The target was a SnoaL-like protein from Actinomycetes, of which the sequence used may represent a single domain. Its binding site consisted mostly of loops, together with a short helical stretch. The starting design was a 74-residue minibinder.

Target sequence: MAGLEKIEYFDDRYTKARAALGGSLPSAEQISDIFERWFTALNTHDTDTLLTLVTDDIVVEDPSMMGRNSRGHDDFRLFSEITYTAFPDMRFEATTAPLIALDGNRIVVPWRGTATFTGYIDRWPPENPAPRVDGTGKQWTLEGTDTYEFRGGLISWWRISFDFFDMSQQVGLLPGGDA

Starting binder sequence: RERLRRVVEQLRRFADELKDQYRSRTGEDVDFDFRFRRRRGPDITISADDLDDLLEYPDDDIVSVQIFYRRRRR

The predicted pose of the binder on its target:
């Protein structure tokens, strides 16, 4: 886990913050294991492993989904499959150690990601699928943040935050990405 | 034509969101054209403003779409 490995005092500081805040965050050992497996699975496009790390009622929010959140394992799987079909080379790395919210319930992970829009997007939303939207062949590089909540040692809420306007420019859906 | 009505709604919403973001960030307008690959004929290109024209086609005729921006009109 690149971000977690960059901060030599994470386990001690996390444990102290968790104890003081009294929220629902997992132990330091659980968090280290979860995020190591999470980022590995994200970067190997291993949806089956991702699903083992989330609750049955997981909620995923992503700016590119235009307000239709993923809810539950069926939505999660579809969202993951659509994303990797669109961006077969997509990769992310954490850029710092995780940030702990003062409510004791959330962790934030800043990241840098890259991908190339070589595939296509279809099947979303599942109740009203659009036709296939073909990729542009253009690359994006983005920095963003993900916010996580946990329940029973599993991720129960995953909010993906990035500048969708910037992504749209870079992949050629809006003017100004050619620079 | 229930499928194509949903397609028109989705593409219009997507185009409107991008137009709004572009105007908010730059102060300028952008329009979109959609090129549809058809099962039963040549590709067709429909502007975002004319997306209802898609409803003149059979529901299963539209295979995929490419999205292109066009700099604002005069």

The binder met the site with its first helix and its first and third strands. These covered a largely nonpolar target surface that included M66, P131, V133, F165 and L173 to P175, with polar contacts at N128, D134 and D163. All structures and binding effects were computed, and none was measured. Each trial modified the best design so far, termed the incumbent, and was compared with it.

## Trial 1: E17L+Y22I

Both substitutions lay in the binder's first helix, where E17 touched target M66 and Y22 lay against target F165, L174 and P175. Predicted affinity was much lower, and no reliable pose emerged. Isoleucine may have been too short to replace the broad tyrosine ring, although the two effects could not be separated.

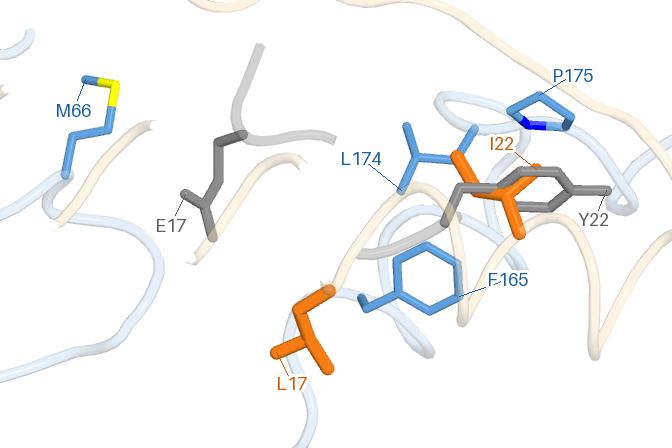
Binder Y22I and E17L near target M66, F165, L174 and P175, with old side chains in gray, new ones in orange and target residues in blue. Here and below, any dashes link polar atoms that lie close in one sampled model; the text counts only contacts that most of the models share.

## Trial 2: L18M+R25K+R37I

In the helix, L18 contacted target L174, while R25 formed a salt bridge with target D163 and rested on F165. R37, in the first strand, sat near the like charge of target R132. The combination was expected to reduce affinity greatly, and the model could not place the binder with confidence. Lysine retains the charge of arginine but lacks its flat guanidinium group, one possible cause among several.

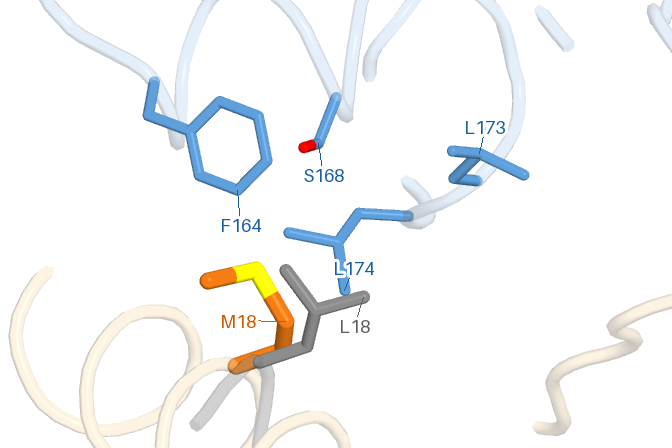
Binder L18M with target F164, S168, L173 and L174.

## Trial 3: Y22E+R25W

Binder Y22 and R25 shared target F165, with R25 also pairing with D163. Replacing them was computed to be highly unfavorable and left no dependable pose. Placing a carboxylate on a nonpolar patch while removing a salt bridge plausibly explained the loss.

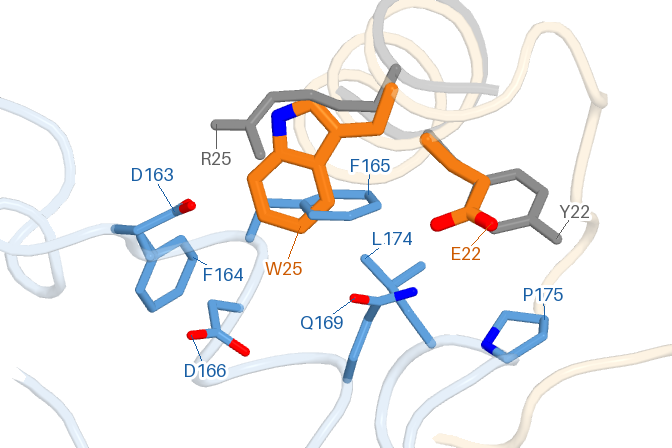
Binder Y22E and R25W, laid onto the earlier pose, near target D163, F165, L174 and P175.

## Trial 4: S64D+R71Y

In the third strand, S64 touched target R132 and hydrogen-bonded to D134, while R71 leaned on target P175. By the model, the variant was far less likely to bind, and its position was uncertain. The new aspartate may have repelled target D134, though R71Y could also have contributed.

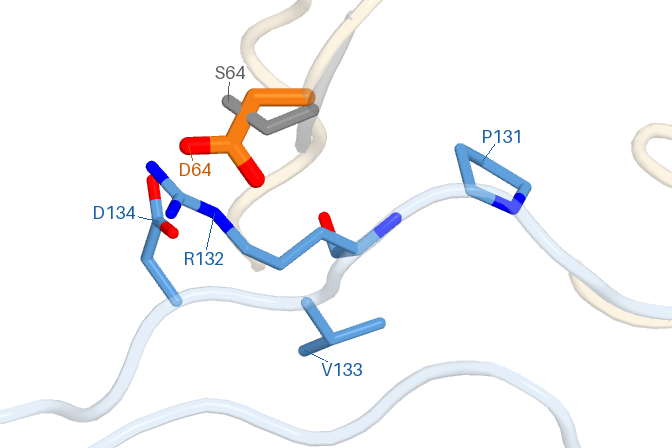
Binder S64D, laid onto the earlier pose, beside target P131, R132, V133 and D134.

## Trial 5: E9R+E17F

Of these helix residues, E9 had no persistent target contact and E17 touched target M66. The pair was expected to enhance affinity, and the variant became the incumbent. F17 contacted both M66 and F164 of the target, whereas R9 only grazed N128. An aromatic ring probably suited the methionine and phenylalanine better than glutamate did, but neither substitution was tested alone.

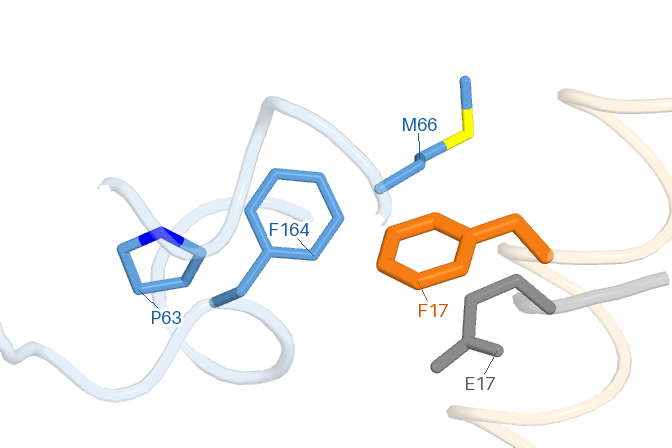
Binder E17F with target P63, M66 and F164.

## Trial 6: R6M+R13A+L18V

Along the incumbent's helix, R6 hydrogen-bonded to target N128, R13 brushed M66, and L18 nestled against target F164 and L174. Together the substitutions were expected to hurt substantially, and no convincing complex was obtained. Valine is shorter than leucine and less suited to helices, so it may have weakened the nonpolar contact, but its share of the loss was unresolved.

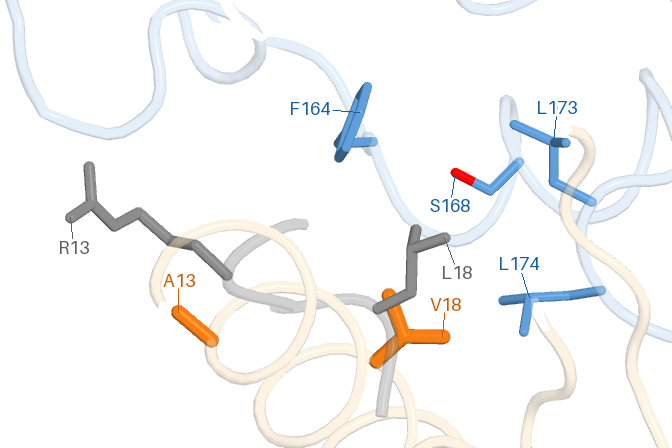
Binder L18V and R13A, shown with target F164, S168, L173 and L174.

## Trial 7: F32A

F32 projected from the first strand onto target L174. With alanine there, predicted affinity fell sharply. A32 made no lasting contact, and binder F14 and Y69 lost their contacts with target L173 and G172, respectively. This suggested that bulk at position 32 also supported neighboring interface residues.

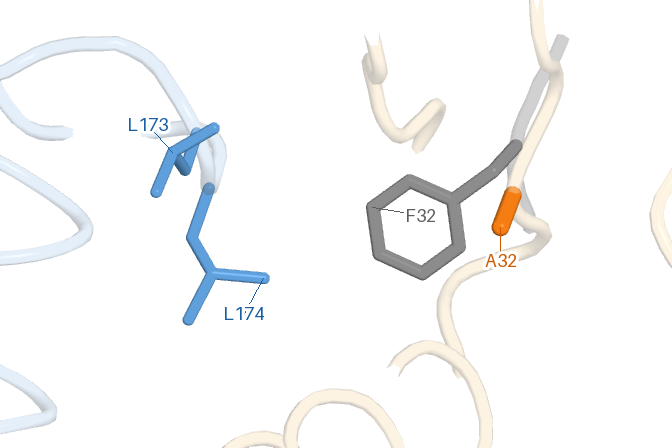
Binder F32A near target L173 and L174.

## Trial 8: V7Y+Q66I

V7 in the helix rested on target P131, and Q66 in the third strand had marginal contact with target D134. The variant was computed to be unfavorable. Both new residues kept the same partners, while binder F14 lost target L173. The larger tyrosine may have nudged the helix, but the contacts did not establish a cause.

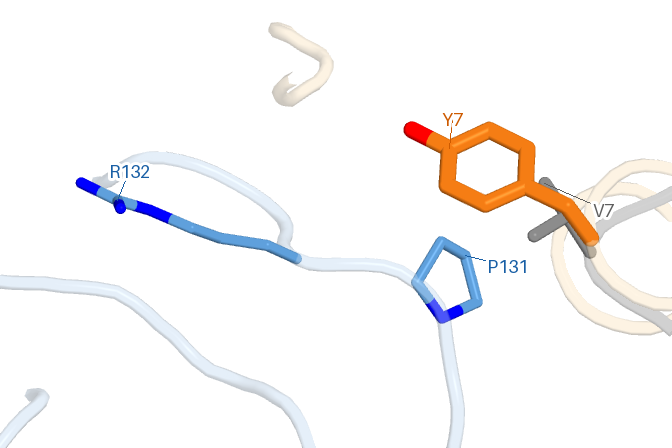
Binder V7Y beside target P131 and R132.

## Trial 9: Y69F

Y69, in the third strand, covered target G172, L173, L174 and P175. Removing its hydroxyl left predicted affinity essentially unchanged, and the incumbent was retained. F69 kept the same partners, implying that the ring supplied the useful contact.

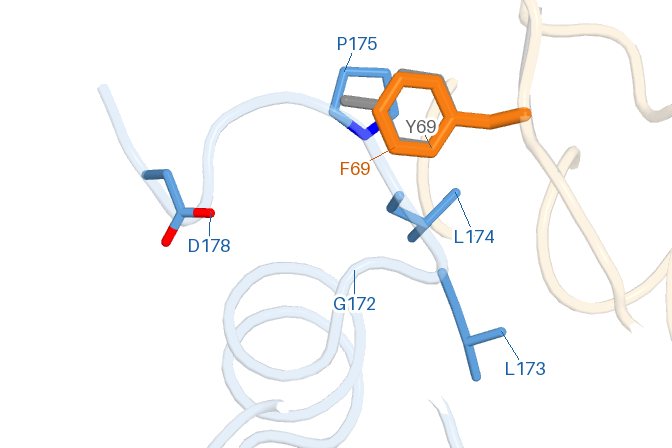
Binder Y69F with target G172, L173, L174, P175 and D178.

## Trial 10: R25D+F32H+Y69F

Binder R25 engaged target D163 and F165, F32 touched L174, and Y69 spanned target G172 to P175. The model judged this variant much less likely to bind. It adopted a different pose in which none of the substituted residues held a steady contact. Since Y69F alone was neutral, the likelier causes were an acid facing target D163, a more polar ring at binder position 32, or both.

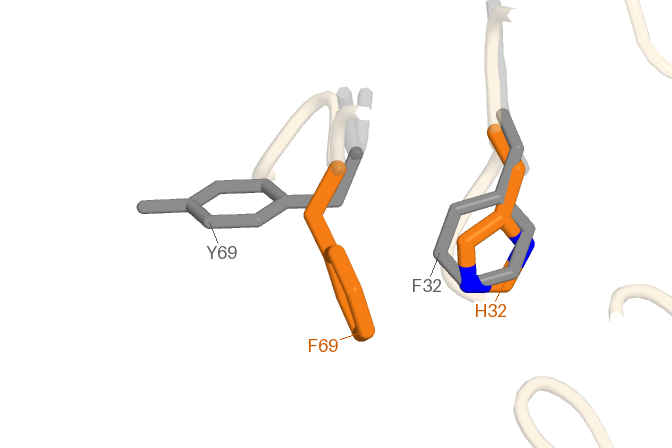
Binder Y69F and F32H, with the old binder laid onto the new pose and no target residue close enough to draw.

## Trial 11: R9G+Q10Y+R37K

In the helix, R9 grazed target N128, and Q10 hydrogen-bonded to the N128 backbone and touched target A130. Strand residue R37 remained near target R132. Predicted affinity was higher, and all three substitutions were carried forward.

Y10 contacted target M66, W124, P125 and A130, while G9 and K37 had no stable partners. The broader packing may have outweighed the loss of binder R6's hydrogen bond to target N128 and of F14's contact with L173, though this trial alone could not assign credit.

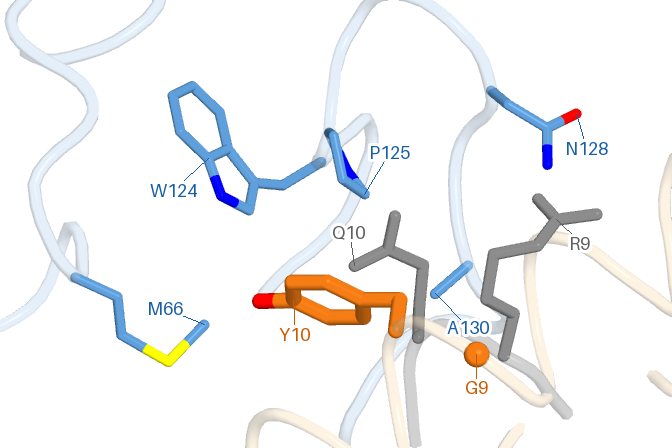
Binder Q10Y and R9G near target M66, W124, P125, N128 and A130.

## Trial 12: K37R

This substitution restored arginine at a strand position where lysine made no consistent target contact. It was computed to be about neutral, so K37 stayed. R37 only skimmed target D134, suggesting that R37K had contributed little to the preceding gain.

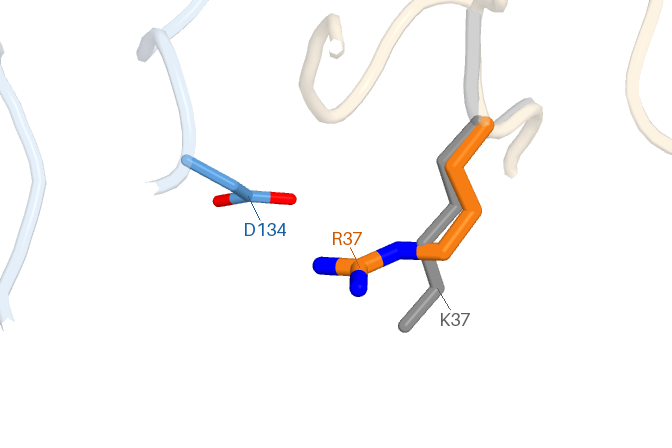
Binder K37R near target D134.

## Trial 13: Y10L

Helix residue Y10 lay among target M66, W124, P125 and A130. Leucine in its place was expected to reduce affinity. L10 reached only P125, so hydrophobicity alone appeared insufficient, and the pocket probably needed the length and flat face of a ring.

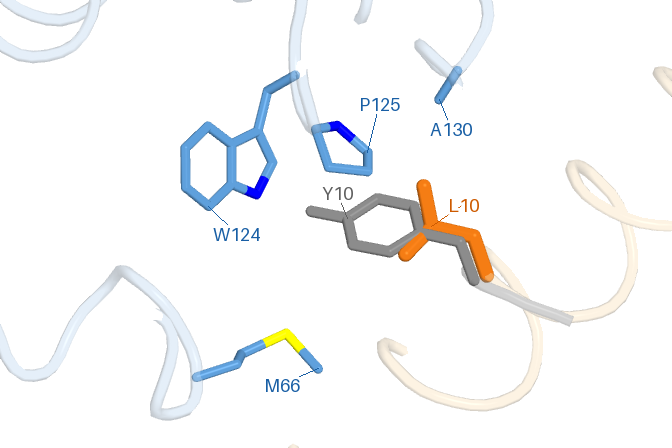
Binder Y10L with target M66, W124, P125 and A130.

## Trial 14: F32I

The strand residue F32 still contacted target L174. Isoleucine was expected to help, and this variant replaced the incumbent. I32 touched target L173 and L174 only lightly, but binder L18 gained a contact with L173. A branched, strand-favoring side chain may have let its neighbors settle more closely while keeping nonpolar bulk that alanine and histidine lacked.

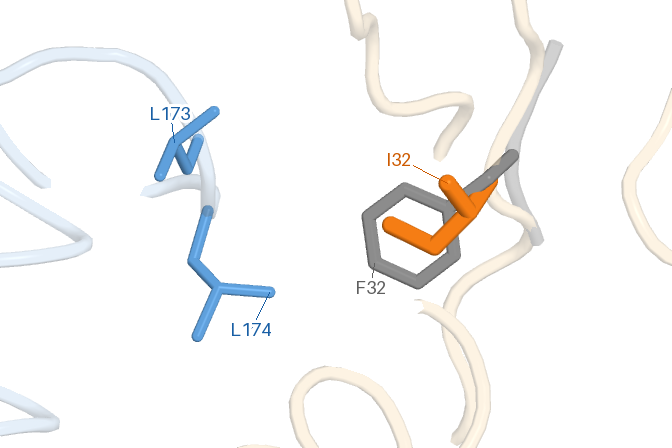
Binder F32I near target L173 and L174.

## Trial 15: R25P

In the helix, R25 retained its salt bridge with target D163 and its contact with F165. Proline was computed to be strongly unfavorable. The pose changed, and P25 had no steady partner. Proline both removes the charge and disrupts helical hydrogen bonding, either of which could have been responsible.

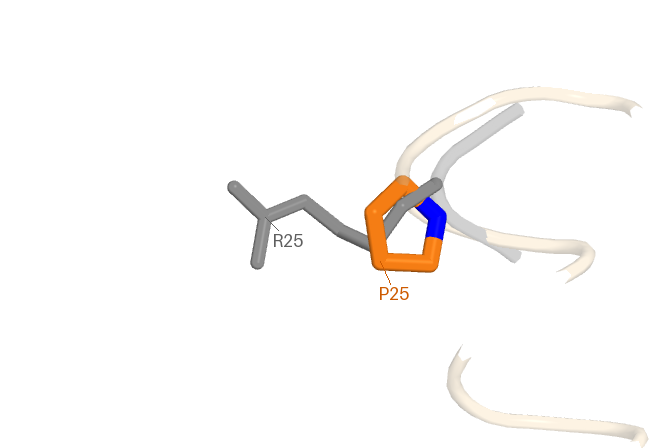
Binder R25P, with the old binder laid onto the new pose and no target residue near enough to show.

## The final design

The best design came from trial 14 and differed from the start by E9G+Q10Y+E17F+F32I+R37K. Its predicted affinity was much higher than that of the starting binder, and its interface was modelled with confidence.

Final binder sequence: RERLRRVVGYLRRFADFLKDQYRSRTGEDVDIDFRFKRRRGPDITISADDLDDLLEYPDDDIVSVQIFYRRRRR

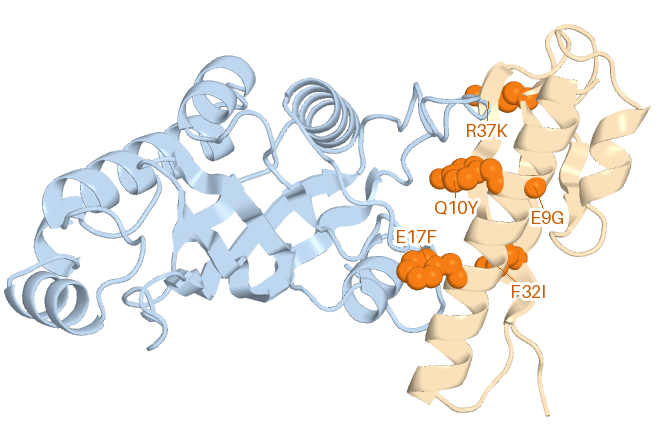
The final complex, with the target in pale blue, the binder in pale orange and side chains that differ from the start as orange spheres.

## What the target wants from a binder

The predictions favored a helix presenting large nonpolar side chains. Binder Y10 packed among target M66, W124, P125 and A130 and hydrogen-bonded to W124 in the final model. Binder F17 covered target M66 and F164, L18 met F164, L173 and L174, and Y22 spanned F165, L174 and P175. Of these, only position 10 was tested alone. Arginine at binder position 25 paired with target D163, and every variant replacing it had far lower predicted affinity.

In the strands, the model preferred isoleucine at binder position 32 and accepted either tyrosine or phenylalanine at 69, over target G172 to P175. Binder S64 hydrogen-bonded to target D134, and V65 made backbone hydrogen bonds with target R132 and D134. Position 37 tolerated lysine or arginine.

The predictions argued most directly against leucine at binder position 10, proline at 25 and alanine at 32. Less certainly, because the substitutions came in combinations, they disfavored replacing L18 or Y22, enlarging V7, and placing acids near target D134 or D163.